The target is a uracil-DNA glycosylase-like domain-containing protein from Pseudomonadota, with the sequence: MVHIYSFNPVSNADARILILGSMPGKKSLEQNQYYAHPSNVFWKLMGELINAHPHLPYAQRLEILKTSGIALWDVLAACERGESSLDSNIKEEAANNFAEFFAQHPHITQVFFNGSKAEQCFKKFVVDKQTLPSLELHRLPSTSPAHAGMRYADKLKAWRAALIP

The binder is a 117-residue nanobody whose starting sequence is: DVQLVESGGGVVQPGGSLRLSCVASGYTGRFFLMGWYRQAPGKEREKVAHITILGLAKYADSAKGRFTISRDESKNTVYLQMNSLRPEDTAAYYCRADIVANSDAYWGQGTLVTVSS

Modelled complex:
Amino acid sequence: MVHIYSFNPVSNADARILILGSMPGKKSLEQNQYYAHPSNVFWKLMGELINAHPHLPYAQRLEILKTSGIALWDVLAACERGESSLDSNIKEEAANNFAEFFAQHPHITQVFFNGSKAEQCFKKFVVDKQTLPSLELHRLPSTSPAHAGMRYADKLKAWRAALIP
Amino acid sequence: DVQLVESGGGVVQPGGSLRLSCVASGYTGRFFLMGWYRQAPGKEREKVAHITILGLAKYADSAKGRFTISRDESKNTVYLQMNSLRPEDTAAYYCRADIVANSDAYWGQGTLVTVSS
């Protein structure tokens, strides 16, 4: 039985948009960094869109995100990874406290889901379960290597259209 | 070589308006940050406004409500629309552009704004 926990948000109070994944992947948990898998194109996209190039130190890439007006987080705070058979999982998934988060980030008006899982989790566990401000919700093509059917150029086009005003 | 060229300065009466422009050349990518600073005689250079690559604008308290920063990515240009000008706004105005935050900053030569009756 393995309990996994998502990272703290990357943000400052001036953030205008929030990018959400569902939960950190295995490589990200191992390295304690958002989107650490070498085949995840998130940082390649951020390099092209906001100059947070993958070759920069991780801490600098996070500062570029925050200064640009982007907050970064995941929908799920914790989940139980039941690799062995268990007849009961009391809580398999628990969402982060978004009501509190948006109260601390009053300028966020747009949320972009990195893939459909993040959107599904947010709708299931957060919408109508927490008191939220007025938000525009948008799904973007996943940066995960599991979403390899869409060409990188098409992912870039979608992410650029969403993030660049 | 990256070059920033400001224009639009001049002499204007109190309450008047001016629009500053700064055109960047010598770089084919997008600047992470573009902004305006000013320096009055005998004072330190101070930030007036900046705008990020994603369009997030921030203003000094002295500029809020009177000045608007914007950028046109197709022309590599940043603008400062200055309304309700006061004698205290008299300064040399300098354009700044950063390719990466706090790492690859470039400055223009400045354009003079004089607000006098």

Residues are numbered sequentially along each chain, not by an antibody scheme. The site centres on nonpolar target residues: helical I50, I64 and L163, strand residue I70 and loop residue I164. Around them lie the polar N51, T67 and S68, and a loop bearing D14 and R16. All structures and outcomes described here come from computation rather than experiment. Each candidate is built on, and compared with, the best design so far, called the parent sequence.

## Candidate 1: K58Y

K58 in CDR2 packs against target D14 and forms a salt bridge with it. Our model estimates that K58Y greatly boosts binding, and this becomes the parent sequence. The tyrosine hydrogen-bonds to the D14 backbone and lies against both D14 and target R16, while binder A57 gains a backbone hydrogen bond to R16. A broad ring with a polar tip probably suits this loop better than a flexible charge.

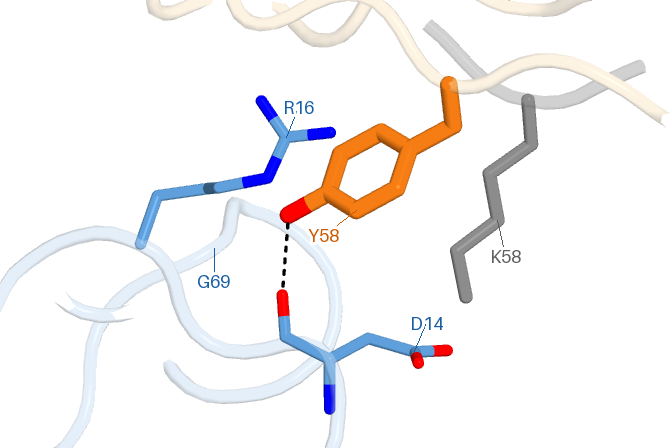
K58Y near target D14 and R16, with the old side chain gray, the new one orange and target residues blue. In every panel, a dashed line is a polar contact in that particular model; the text counts only contacts that most of the models share.

## Candidate 2: R30V

R30 in CDR1 hydrogen-bonds to the backbone of target L49 and, through its own backbone, to target N51. Given R30V, the binder will likely bind much worse. Only the N51 bond survives. Valine has neither the reach nor a side-chain donor for the L49 bond, which may explain the loss.

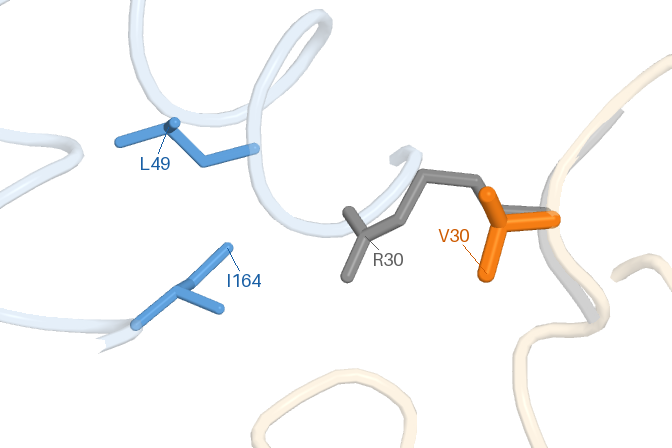
R30V beside target L49 and I164.

## Candidate 3: R30W and I53M

R30W replaces the same arginine, and I53M alters a CDR2 residue resting on target I50. Their predicted effect is to weaken binding severely. No reliable binding arrangement emerges. Losing the arginine could suffice, as in candidate 2, but the substitutions cannot be separated.

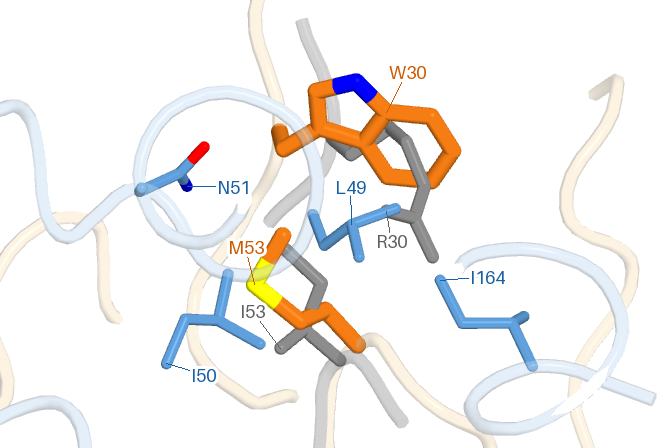
R30W and I53M laid onto the parent's pose, near target L49, I50 and N51.

## Candidate 4: L54M

L54 in CDR2 nestles among target I50, S68, I70, L163 and I164. The L54M variant has far lower predicted affinity than the parent sequence, and the model cannot place it with confidence. Since methionine is also nonpolar, this pocket apparently needs leucine's branched shape as well as its hydrophobicity.

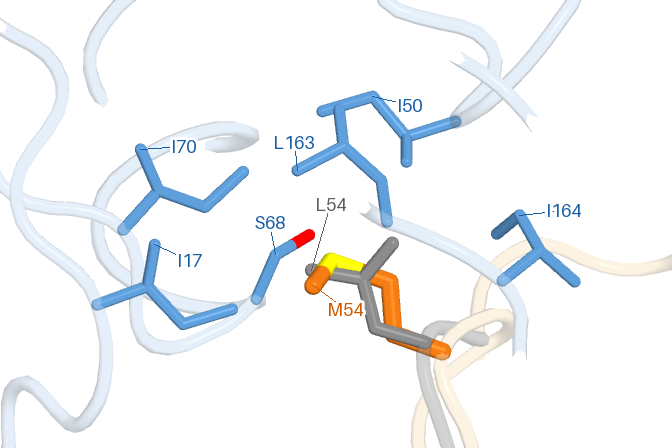
L54M among target I50, I70, L163 and I164.

## Candidate 5: F32H and Y58K

F32 in CDR1 lies against target I64, T67 and S68, and Y58 holds the target's D14 loop. Our model estimates that F32H with Y58K greatly diminishes binding. Histidine hydrogen-bonds to all three of phenylalanine's partners and lysine restores the salt bridge, but binder T52 and A57 lose their bonds to target S68 and R16. Reversing candidate 1 is a likely cause, leaving histidine's own effect unknown.

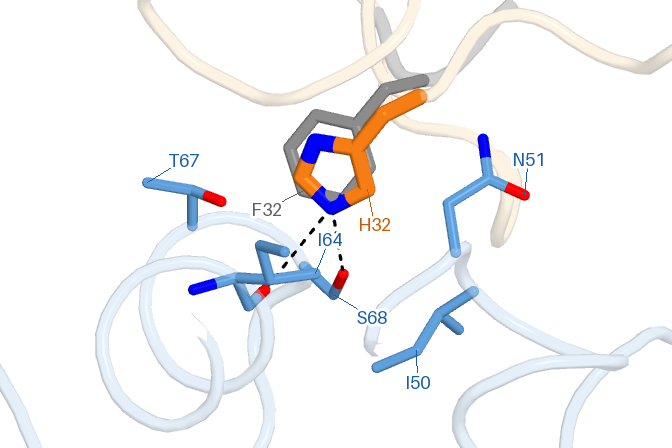
F32H beside target I64, T67 and S68.

## Candidate 6: F32E and T52L

F32E changes the same phenylalanine, while T52L replaces a CDR2 threonine that touches target S68 and hydrogen-bonds to its backbone. With both, the binder will likely bind far worse. The modelled complex is too uncertain to show contacts. A charge beside nonpolar target I64 and the loss of threonine's hydroxyl are both plausible costs.

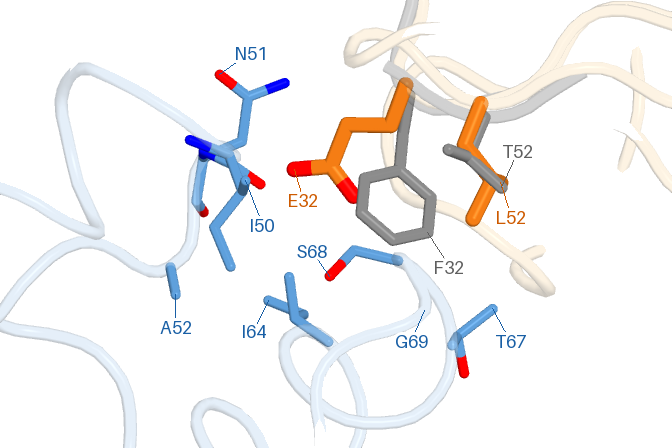
F32E and T52L superimposed on the parent's pose, near target I64, T67 and S68.

## Candidate 7: A57Q and A101M

A57 in CDR2 bonds through its backbone to target R16, and A101 in CDR3 touches target I64 and T67. The expected effect of A57Q with A101M is weaker binding. Methionine additionally reaches target E63, but glutamine makes no lasting contact, and neighbouring Y58 loses its hold on target D14 and R16. Disruption of that loop probably outweighs the extra packing.

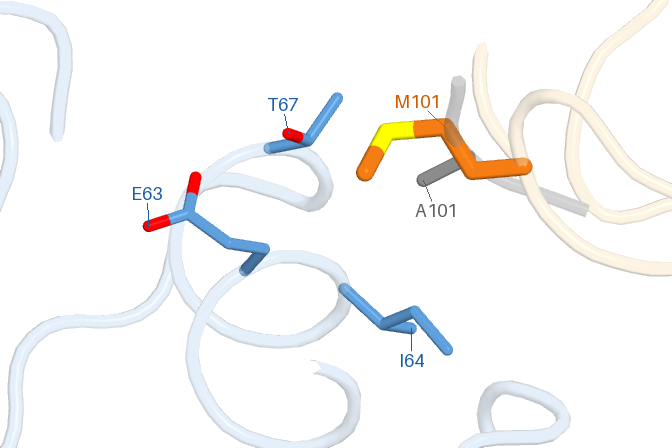
A101M against target E63, I64 and T67.

## Candidate 8: A101S

A101S alone alters the alanine facing target I64 and T67. Predicted affinity is similar to that of the parent sequence, which is retained. Serine keeps the I64 contact and loses T67, suggesting that the latter matters little at this position.

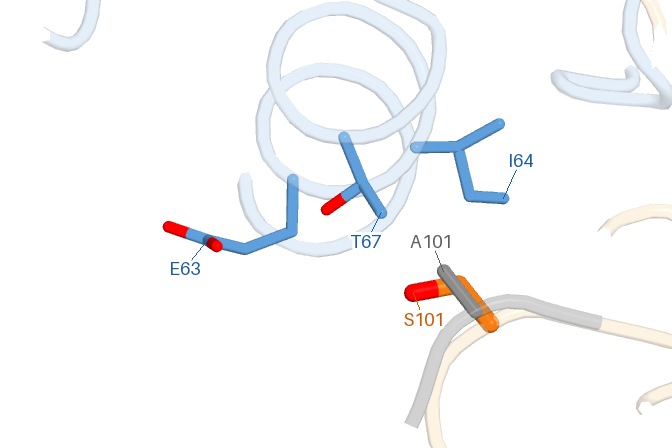
A101S near target E63, I64 and T67.

## Candidate 9: L54R and Y58H

L54 fills the pocket around target I50 and I70, and Y58 spans target D14 and R16. Our model estimates that L54R with Y58H sharply diminishes binding. It finds no dependable placement. Burying a charge in a nonpolar pocket is probably costly, although the tyrosine's removal may also contribute.

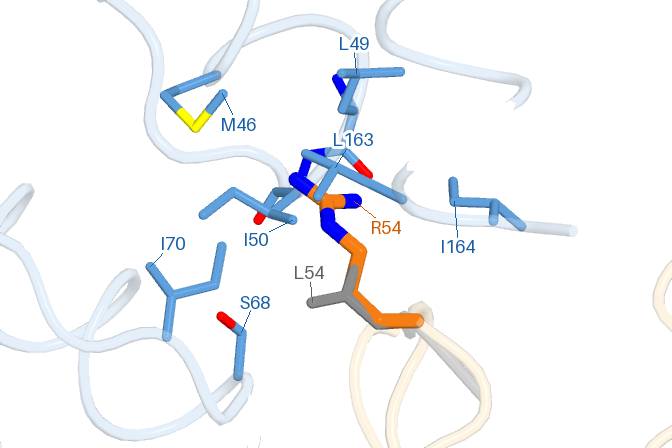
L54R laid onto the parent's pose, among target I50, I70 and L163.

## Candidate 10: Y58D

Y58D on its own replaces the ring lying on target D14 and R16. So changed, the binder will likely bind much worse. Aspartate makes no stable contact, and the bonds from binder T52 and A57 disappear too. It is presumably too short to cover the loop, and D14 may repel it.

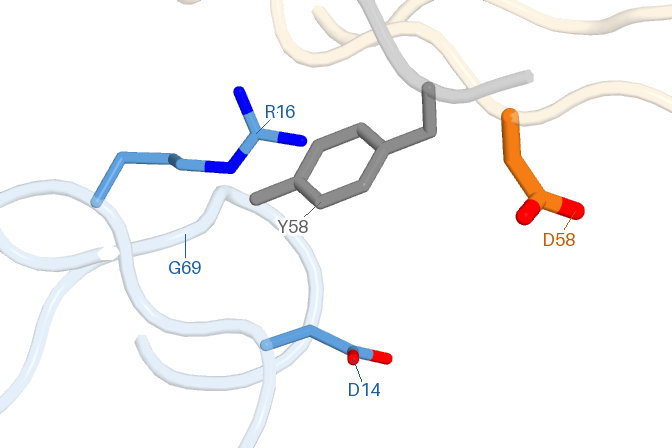
Y58D near target D14 and R16.

## Candidate 11: G55R and L56I

In CDR2, G55 has no persistent target contact, while L56 packs against target R16 and G69. The predicted effect of G55R with L56I is to strengthen binding, and both enter the parent sequence. Arginine hydrogen-bonds to the backbone of target P165, and isoleucine keeps leucine's partners. The added bond is a plausible explanation, though neither substitution is tested alone.

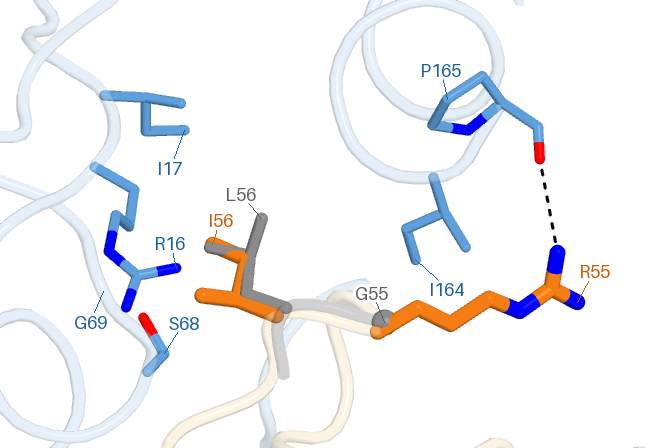
G55R and L56I near target R16, G69, I164 and P165.

## Candidate 12: F32L and L33I

F32 rests on target I64, T67 and S68, whereas its neighbour L33 only grazes T67. The variant with F32L and L33I has higher predicted affinity and becomes the parent sequence. Leucine retains all three partners, isoleucine settles onto T67, and binder V100 gains contact with I64. The pair may fit this helix more closely, even though binder R30 now approaches the like-charged target R160.

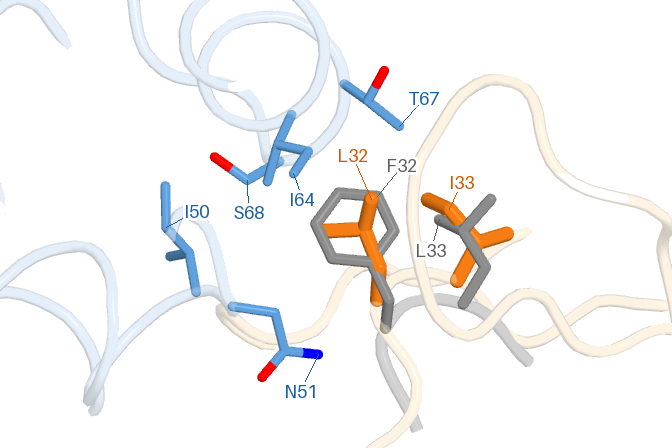
F32L and L33I beside target I64, T67 and S68.

## Candidate 13: L32H and Y58K

L32 now covers target I64, T67 and S68, and Y58 still holds the D14 loop. Our model estimates that L32H with Y58K greatly reduces binding. Histidine hydrogen-bonds to target T67 and the backbones of I50 and I64, and lysine pairs with D14, but binder I33 leaves T67. As in candidate 5, the new polar contacts apparently cannot replace the lost packing.

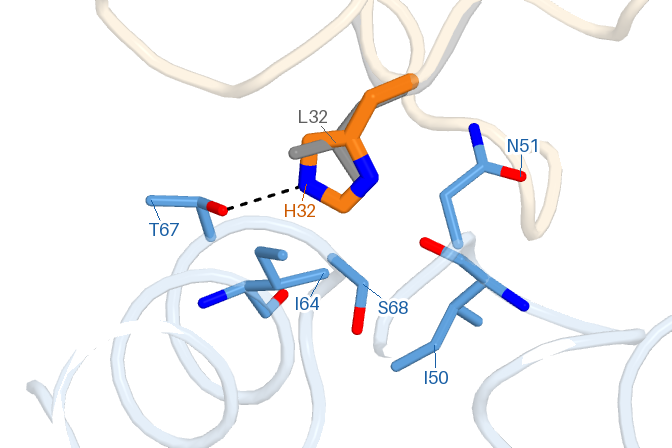
L32H near target I50, I64 and T67.

## Candidate 14: L54N and R55G

L54 occupies the nonpolar pocket, while R55 lies along target I164 and bonds to the P165 backbone. Given L54N and R55G, the binder will likely bind far worse. No credible complex is obtained. Earlier parent sequences accommodate glycine at 55, so suspicion falls mainly on the polar asparagine.

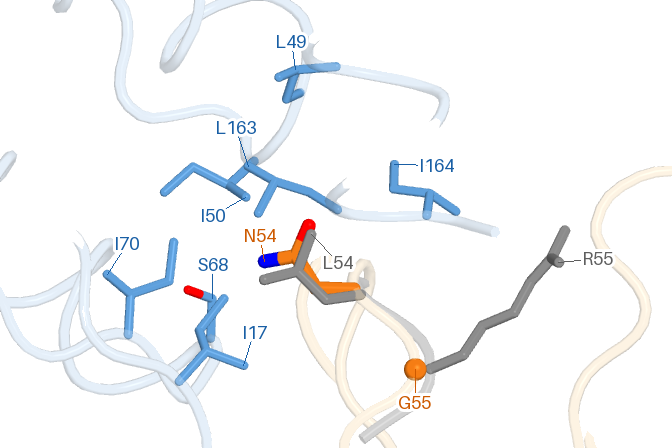
L54N and R55G superimposed on the parent's pose, near target I50, I70, L163 and I164.

## Candidate 15: I53M and I56W

I53 touches target I50, and I56 touches target R16 and G69. The computed effect of I53M with I56W is much weaker binding. Methionine adds target N51, and tryptophan trades G69 for target I17. Elsewhere, binder L32, R55 and I99 lose contacts with target S68, I164 and N51, respectively. The longer side chains may shift the binder, but either could be responsible.

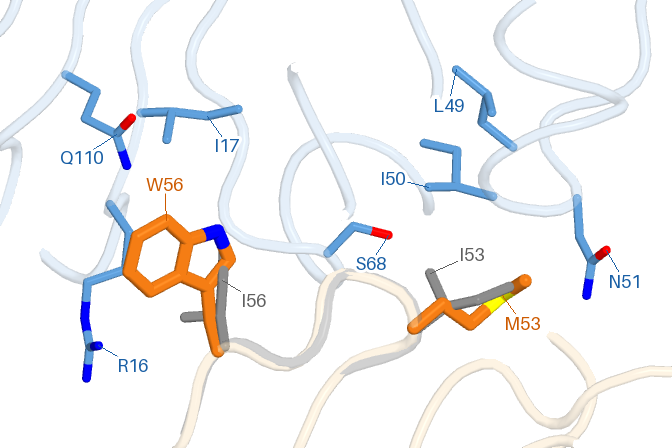
I53M and I56W near target R16, I17, I50 and N51.

## Candidate 16: Y27S and Y58L

Y27 in CDR1 only brushes target N51, while Y58 packs on target D14 and R16 and bonds to the D14 backbone. The variant with Y27S and Y58L has far lower predicted affinity. Serine makes no consistent contact, and leucine keeps only the D14 packing. Given how little Y27 touches, the change at 58 is the likelier cause.

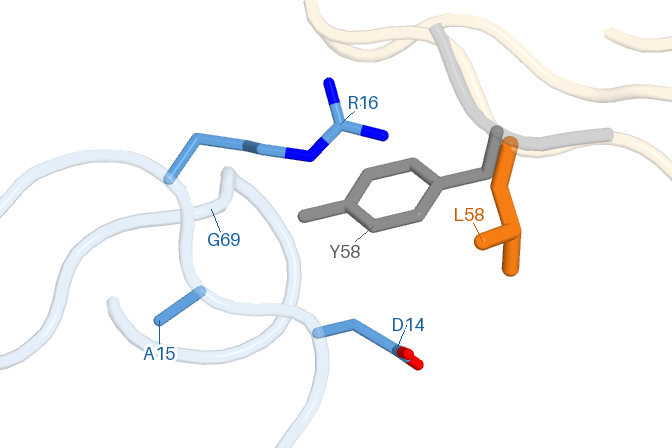
Y58L beside target D14 and R16.

## Candidate 17: Y27R and I56F

Y27R replaces the same peripheral tyrosine, and I56F replaces the isoleucine on target R16 and G69. Our model estimates that binding is essentially unchanged, so the parent sequence stays. Arginine finds no steady partner, phenylalanine packs on R16 and target I17, and binder R55 slips off target I164. Both positions seem to allow some variation, unless their effects cancel.

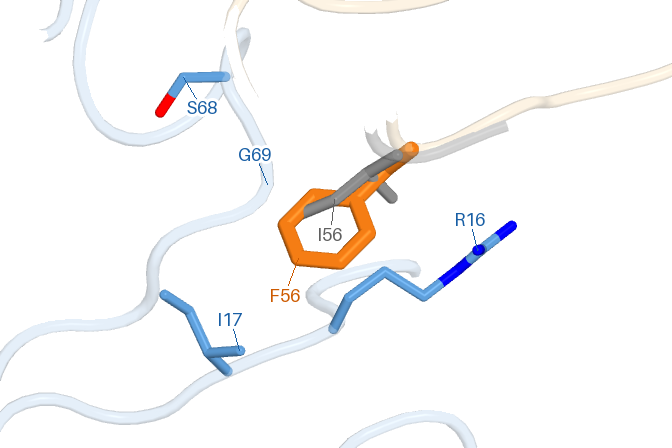
I56F near target R16, I17 and G69.

## The final design

The best design is candidate 12, which carries F32L, L33I, G55R, L56I and K58Y. It is predicted to bind far better than the starting nanobody, with a confidently modelled interface. Its sequence is: DVQLVESGGGVVQPGGSLRLSCVASGYTGRFLIMGWYRQAPGKEREKVAHITILRIAYYADSAKGRFTISRDESKNTVYLQMNSLRPEDTAAYYCRADIVANSDAYWGQGTLVTVSS

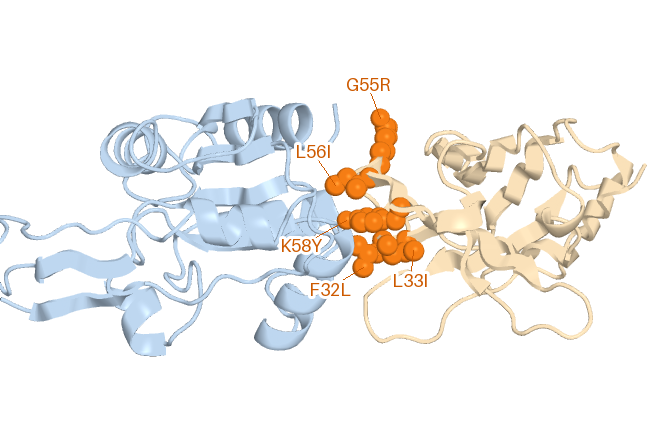
The final complex, with the target pale blue, the binder pale orange and side chains that differ from the start as orange spheres.

## What the target wants

The predictions favor three binder side chains most clearly, each supported by single substitutions. L54 fills the pocket of target I50, I70, L163 and I164, Y58 covers target D14 and R16 while bonding to the backbone, and R30 reaches the backbone of target L49.

Evidence from paired substitutions favors aliphatic residues at binder 32 and 33, against the target helix bearing I64 and T67, and arginine at 55 with isoleucine at 56. Binder T52, I53 and A57 are best kept, although none is tested alone. Position 101 accepts serine, and 27 appears permissive.

The predictions argue against replacing L54, even with methionine, and against exchanging Y58 for a charged or aliphatic residue. Polar residues at 32 and tryptophan at 56 appear only in pairs predicted to bind worse, so they warrant caution. Overall, close nonpolar packing bordered by hydrogen bonds to the target backbone is favored over a salt bridge to D14.